The target is nucleoside triphosphate pyrophosphatase from Candidatus Pelagibacteraceae.

Target sequence: MIKNIILASKSEIRKKILEKEGFDVRVEVSCVDEDIIKDSMKAEGATSISIAKSLAEHKANRISSRFSNLFVLGADQVLDFNNDQINKPNNLEEARFIMTKLQGQTHLLHSAVCVSKNGSMIWNYHETSTLKMKTISPKDLELYLEDVGIELMQKYGVYQIEGKGKKLFEKIDGDMNAIMGMPIVAVTNYFNQQA

Starting antibody Fv, with heavy (HC) and light (LC) chains each numbered sequentially: VH: QVQLVQSGAEVKKPGASVKVSCKASGYTFTNHGIHWVRQAPGQGLEWVGWIFPGNGLTFYAQKFRGRVTMTRDTSISTAYMELSRLRSDDTAVYYCARNSTGSRDFGIGYWGRGTLVTVSS VL: QAVLTQPPSVSGAPGQRVTISCTGSSSNIGAGQDVHWYQQLPGTAPKLLIYGDDDRPSGVPDRFSGSKSGTSASLAITGLQAEDEADYYCQSYDVSLDDEVFGGGTQLTVL

A model of the two together, with the target as the first chain:
Amino acid sequence: MIKNIILASKSEIRKKILEKEGFDVRVEVSCVDEDIIKDSMKAEGATSISIAKSLAEHKANRISSRFSNLFVLGADQVLDFNNDQINKPNNLEEARFIMTKLQGQTHLLHSAVCVSKNGSMIWNYHETSTLKMKTISPKDLELYLEDVGIELMQKYGVYQIEGKGKKLFEKIDGDMNAIMGMPIVAVTNYFNQQA
Amino acid sequence: QVQLVQSGAEVKKPGASVKVSCKASGYTFTNHGIHWVRQAPGQGLEWVGWIFPGNGLTFYAQKFRGRVTMTRDTSISTAYMELSRLRSDDTAVYYCARNSTGSRDFGIGYWGRGTLVTVSS
Amino acid sequence: QAVLTQPPSVSGAPGQRVTISCTGSSSNIGAGQDVHWYQQLPGTAPKLLIYGDDDRPSGVPDRFSGSKSGTSASLAITGLQAEDEADYYCQSYDVSLDDEVFGGGTQLTVL
């Protein structure tokens, strides 16, 4: 089994999930202007899945061109609500707006990964999780926003599923690691096949 | 040790107003909401409204809109409920109560001891 | 008439299991709103017993449990004890009224 990989992501959660499965992870990141890529693809009518897959590939390829014969794993996740990609909030007002849209509703998480070697993608995978959020009263929403705080929401989005975050949801259909940003079963299976 | 200390009992005549205070201690006053809930003698609990001290946002029960005002003074960690145009059926114990601590605990976890307001001619 | 309907009274012998129902509608419990439960001993303020349908605050024994299905919720008390004799209230949010609403209360008698 291949155990040594380069992760092209700053995500501490993705790194931890990989390390728990026995990978020796080296983090390397470069500047990829995700907003420019997203905006261009969205203007051309691309799906949320295609956007997540393309971002994962761009991240992996940028780093992979710097390292000969090493496996580089890129990852990206898109929250899709009614065919609209929901970005992380920049302030509490945006966080409130996003939560108001999601509460009582179903949204999708598209988790994409790309393995690249020598500057080129050699494998990709995605999976989609379906999440139905509980209805949240306006008063409970204000308490939630204050309890979590904008700093964490700017970093992780309006919710984190791990721990007490599960209580936000009436129904969760998907793998918890994929929901947290790493479809680890597929990744592990791929690297087992590369030995 | 969260504490909510309410003002003392009030006796009022019909048509008057009453203002009940609720002084909070043991936590950051601006980070948690305050409910007001009343209970008439021998009756059940009735929600009056809610205030978020951090920004002053209020929600009032439909029954009390137009007669109730909720305010706070963050410098002394005190919430207030004022009920105007009192009627005899406003006779009740008025509780202030704070939401619980912890993520996603939206229950009403901390209660004052109540303030009896008696409205009689 | 209360937006959330509870039986006016229930009774049980020590050690037994009792349940207290809370019947709402599509505008509250049926809309997916949380149900909270409160215990009120005579002459005291209410105490949070169950929050978020089925969670217990620290210090509440595990013989108290909550559940929710459809437009109704239920509080179960197992191993009934004399100190459980109290009034019990359910609470939720009603989207049509834009109000927090309480059930009418249930008087539990321990025989």

Nothing here is measured: structures and binding outcomes alike are computed predictions.

The first mutant is LC D54E, in CDR-L2, where the aspartate forms a salt bridge with target K167. The predicted binding outcome, with the starting sequence as the point of comparison, is a large loss. The model cannot place this mutant reliably on the target. Glutamate keeps the charge and adds a methylene, which suggests that reach matters as well as charge.

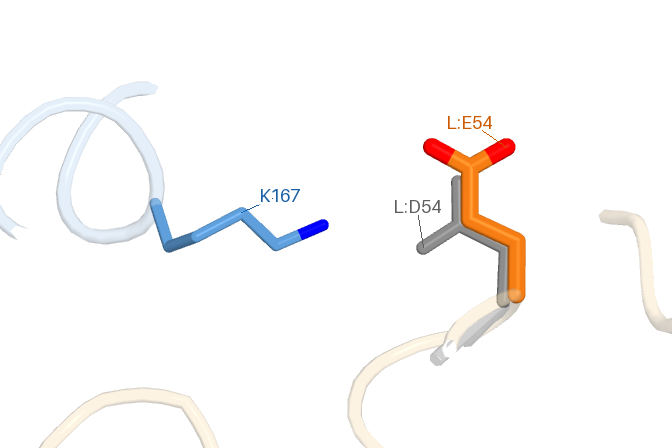
LC D54E overlaid on the parent pose beside target K167, with the old side chain gray, the new one orange and target residues blue. Dashes in these pictures mark polar contacts in a single prediction; a bond that most other predictions lack is treated as absent in the text.

HC F59L replaces a CDR-H2 ring that rests against target P138 and K139. Predicted affinity shows a steep decline from the parent sequence, and no dependable binding geometry emerges. Leucine is also hydrophobic, but probably lacks the broad face needed to cover a proline ring and a lysine's aliphatic stem together.

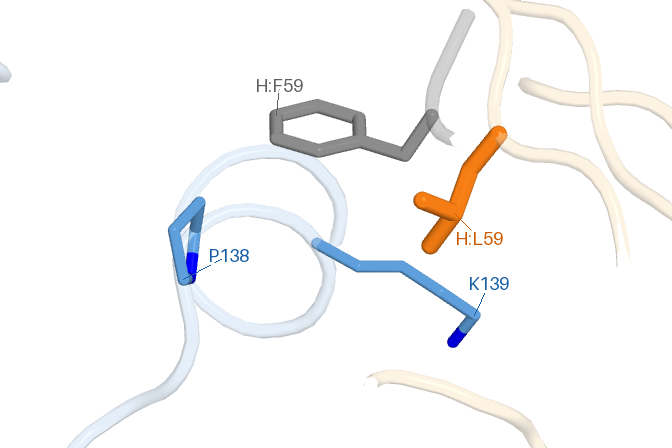
HC F59L with target P138 and K139.

LC D55L alters the neighboring aspartate of CDR-L2, which like LC D54 pairs with target K167. Modelled binding strength seems far lower than for the parent sequence. The new contacts are uncertain, but leucine cannot form a salt bridge, and that is the likely cost.

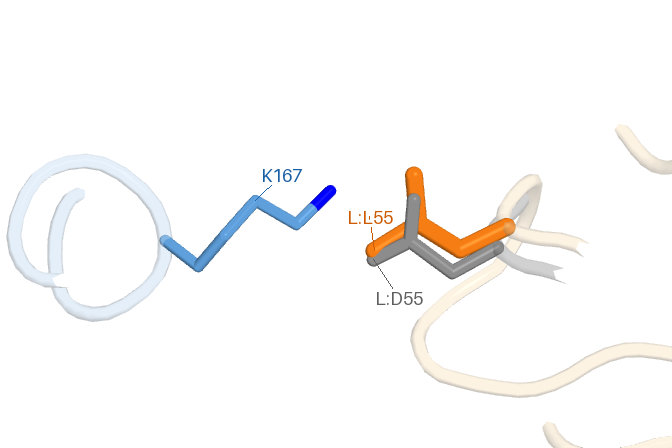
LC D55L overlaid on the parent pose, with target K167.

HC N31W/LC G32Q changes an asparagine lying against target E146 and a glycine that grazes target K134 and T135. Binding drops sharply, per the model, and the complex has no well-defined arrangement. Either larger side chain might crowd the interface, and replacing glycine could restrict its loop, but the two effects cannot be separated.

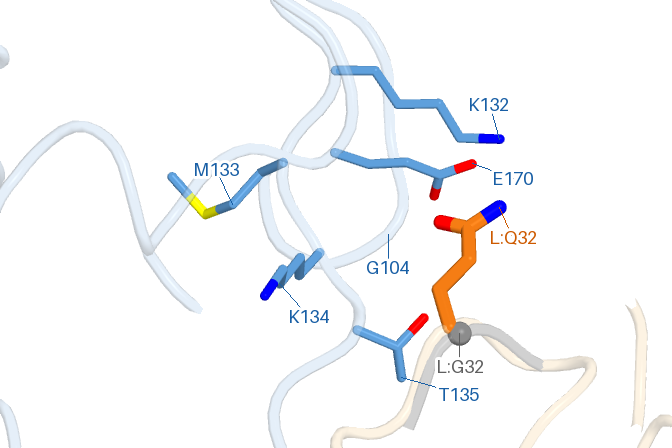
LC G32Q overlaid on the parent pose, near target K132, M133, K134 and T135.

LC E100D shortens a CDR-L3 glutamate that touches target K139 without forming a salt bridge. The predicted outcome against the parent sequence is a gain, and the substitution is carried forward. The aspartate now makes a salt bridge with target K139. The shorter chain appears to put the same charge in a better place.

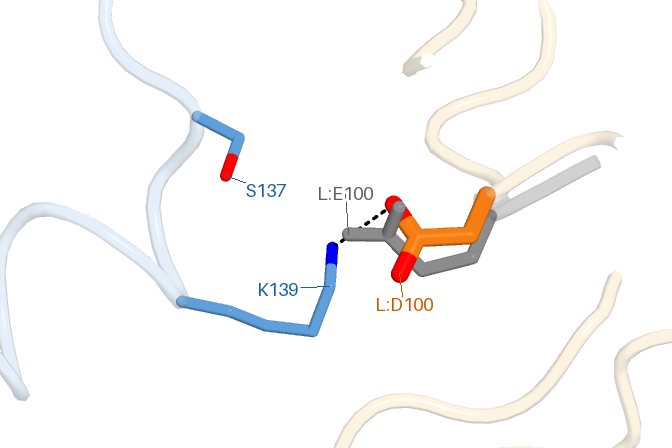
LC E100D with target S137 and K139.

HC F52V exchanges a CDR-H2 ring that, in the new parent sequence, contacts L143 and E146 on a target helix. Computed affinity shows a large decline, with no trustworthy placement of the antibody. The small, branched valine probably cannot span these residues, which lie about a helical turn apart.

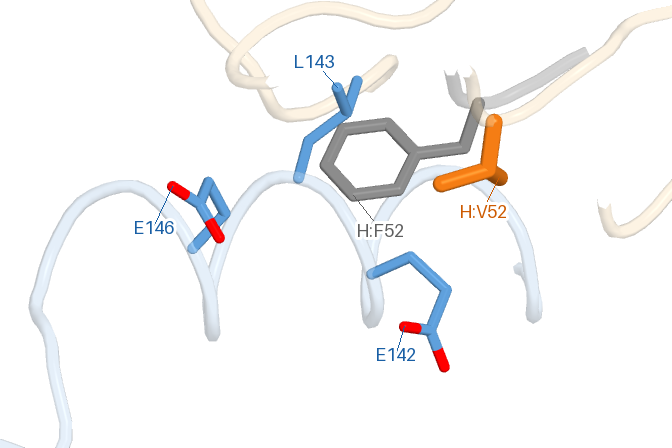
HC F52V overlaid on the parent pose, with target E142, L143 and E146.

HC L57D puts a carboxylate where a CDR-H2 leucine leans on target E142. Predicted binding strength seems much lower than for the parent sequence. The model settles on no clear complex, but repulsion between the two acids and the loss of nonpolar contact are plausible causes.

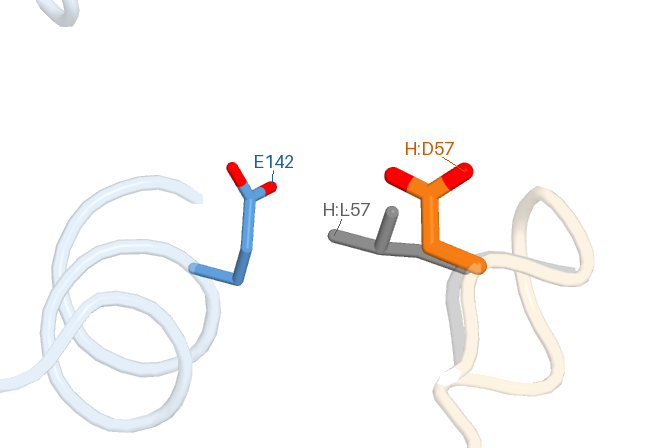
HC L57D overlaid on the parent pose, with target E142.

HC S103R replaces a CDR-H3 serine that touches target Y144 and D147, hydrogen-bonding to the latter through both backbone and side chain. Modelled binding drops steeply, and the arginine's contacts cannot be assigned. A positive charge might seem suited to target D147, but arginine is probably too long to reproduce the serine's close fit.

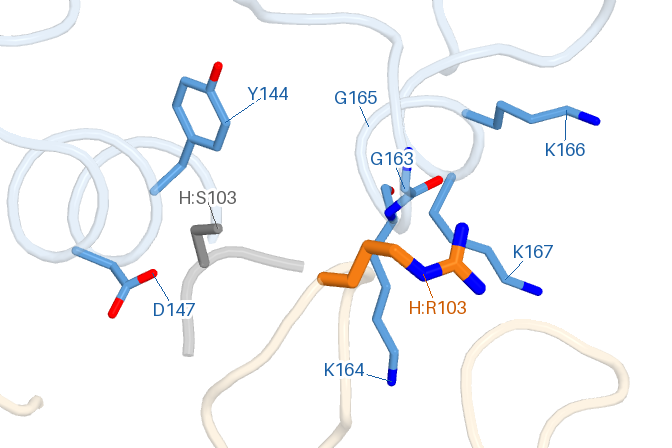
HC S103R overlaid on the parent pose, near target Y144, D147, K164 and K167.

HC R104F changes the adjacent arginine, which lies along target K164, G165 and K167 and hydrogen-bonds to the K164 backbone. Relative to the parent sequence, the computed outcome is a gain, and this substitution joins LC E100D. The ring gives up the hydrogen bond and the contact with target K167, keeps target K164 and G165, and reaches target Y144 and L168. Meanwhile HC S103 trades its contact with target Y144 for one with target K164. Nonpolar packing likely suits this patch better than a positive charge between two lysines.

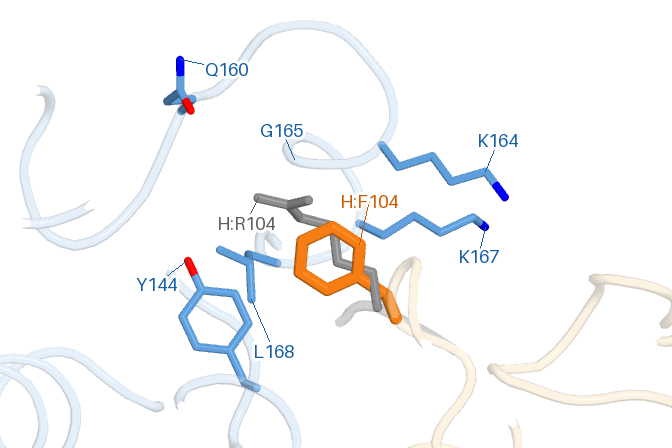
HC R104F among target Y144, K164, G165, K167 and L168.

HC N99Y enlarges a CDR-H3 asparagine that sits against target L143. Predicted affinity shows a severe decline from the parent sequence, and the binding mode is left unresolved. Although a leucine is an attractive partner for a ring, there may be no room for one here.

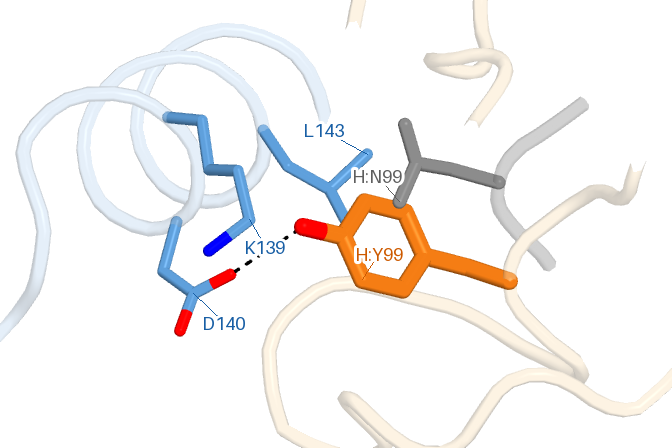
HC N99Y with target K139, D140 and L143.

LC Y93L replaces a CDR-L3 tyrosine that covers target S137 and P138. Computed binding strength seems far below that of the parent sequence, with no reliable picture of the interface. As with HC F59L, leucine appears to be a poor stand-in for a flat ring beside the target proline.

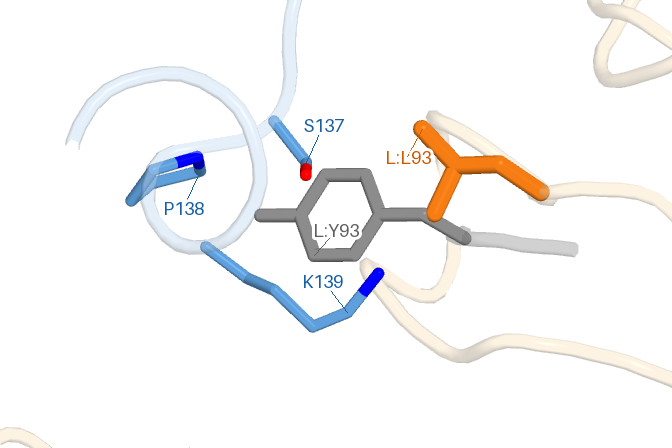
LC Y93L with target S137, P138 and K139.

HC N99W returns to the asparagine next to target L143. Binding drops heavily, per the model, which again finds no convincing fit. Tryptophan and tyrosine fare alike here, strengthening the inference that space is limited.

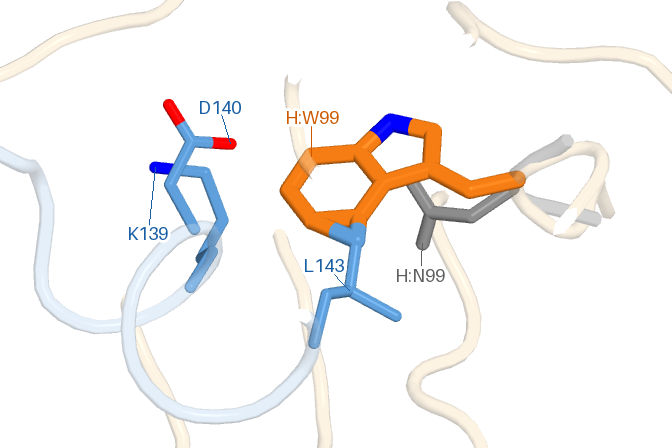
HC N99W with target K139, D140 and L143.

HC D105P/LC D34F removes two aspartates. The first, in CDR-H3, has no consistent target contact, while the second, in CDR-L1, forms a salt bridge with target K134 but lies close to the like charge of target D140. The predicted outcome against the parent sequence is a gain, and both substitutions are kept.

HC P105 now touches target K167, and LC F34 rests on target K134 and K167. Nearby, HC F104 leaves target K164 and G165 and meets target D140, HC F106 reaches target D147, and HC H35 takes over from HC W47 at target K139. Relief of repulsion, added packing and a stiffer loop may together outweigh the lost salt bridge, though neither substitution can be credited alone.

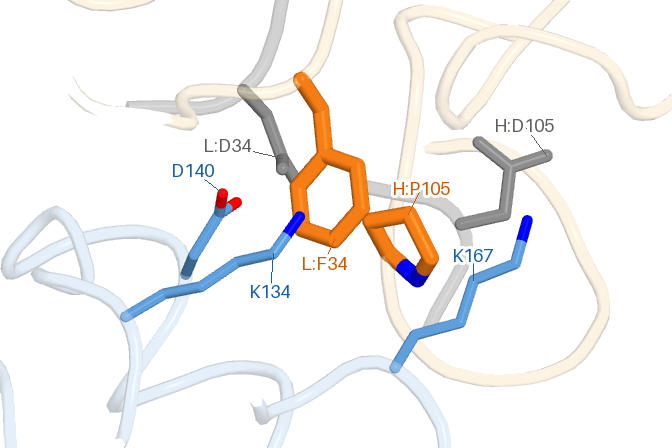
HC D105P/LC D34F with target K134, D140 and K167.

HC N31M changes the CDR-H1 asparagine, which by now only brushes target E146. Predicted affinity shows no real departure from the parent sequence, and the substitution is not kept. Methionine makes fuller contact with target E146, but a nonpolar chain against a charged residue may earn little.

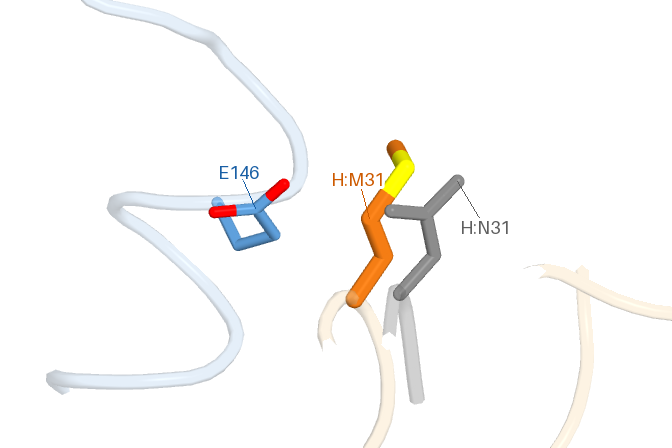
HC N31M with target E146.

The best design of the series carries HC R104F/D105P and LC D34F/E100D. Its predicted binding is far better than that of the starting design, although the interface is modelled with only moderate confidence.

Final sequence: VH: QVQLVQSGAEVKKPGASVKVSCKASGYTFTNHGIHWVRQAPGQGLEWVGWIFPGNGLTFYAQKFRGRVTMTRDTSISTAYMELSRLRSDDTAVYYCARNSTGSFPFGIGYWGRGTLVTVSS VL: QAVLTQPPSVSGAPGQRVTISCTGSSSNIGAGQFVHWYQQLPGTAPKLLIYGDDDRPSGVPDRFSGSKSGTSASLAITGLQAEDEADYYCQSYDVSLDDDVFGGGTQLTVL

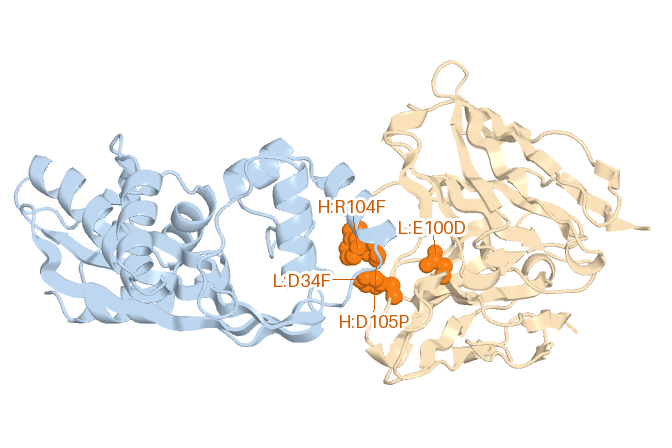
The final complex, with the target pale blue, the binder pale orange and the side chains that differ from the start shown as orange spheres.

The predictions favor a binder that covers the target helix from P138 to D147 with aromatic and other nonpolar side chains. HC F59 and LC Y93 meet target P138, HC F52 meets target E146, and HC L57 lies against target E142. HC W50 and F106 add contact with target L143, though neither is varied here. Where target Y144 and L168 come together, phenylalanine is preferred to arginine at HC 104, and HC P105 with LC F34 is favored as a pair beside target K167.

For charge pairing, the predictions favor short acids: aspartate at LC 54 and 55 for target K167, and at LC 100 for target K139. They argue against glutamate at LC 54 or 100, leucine at LC 55, and smaller aliphatic residues in place of the rings at HC 52, HC 59 and LC 93. They also disfavor an acid at HC 57 facing target E142, and bulky side chains at HC 99 or 103.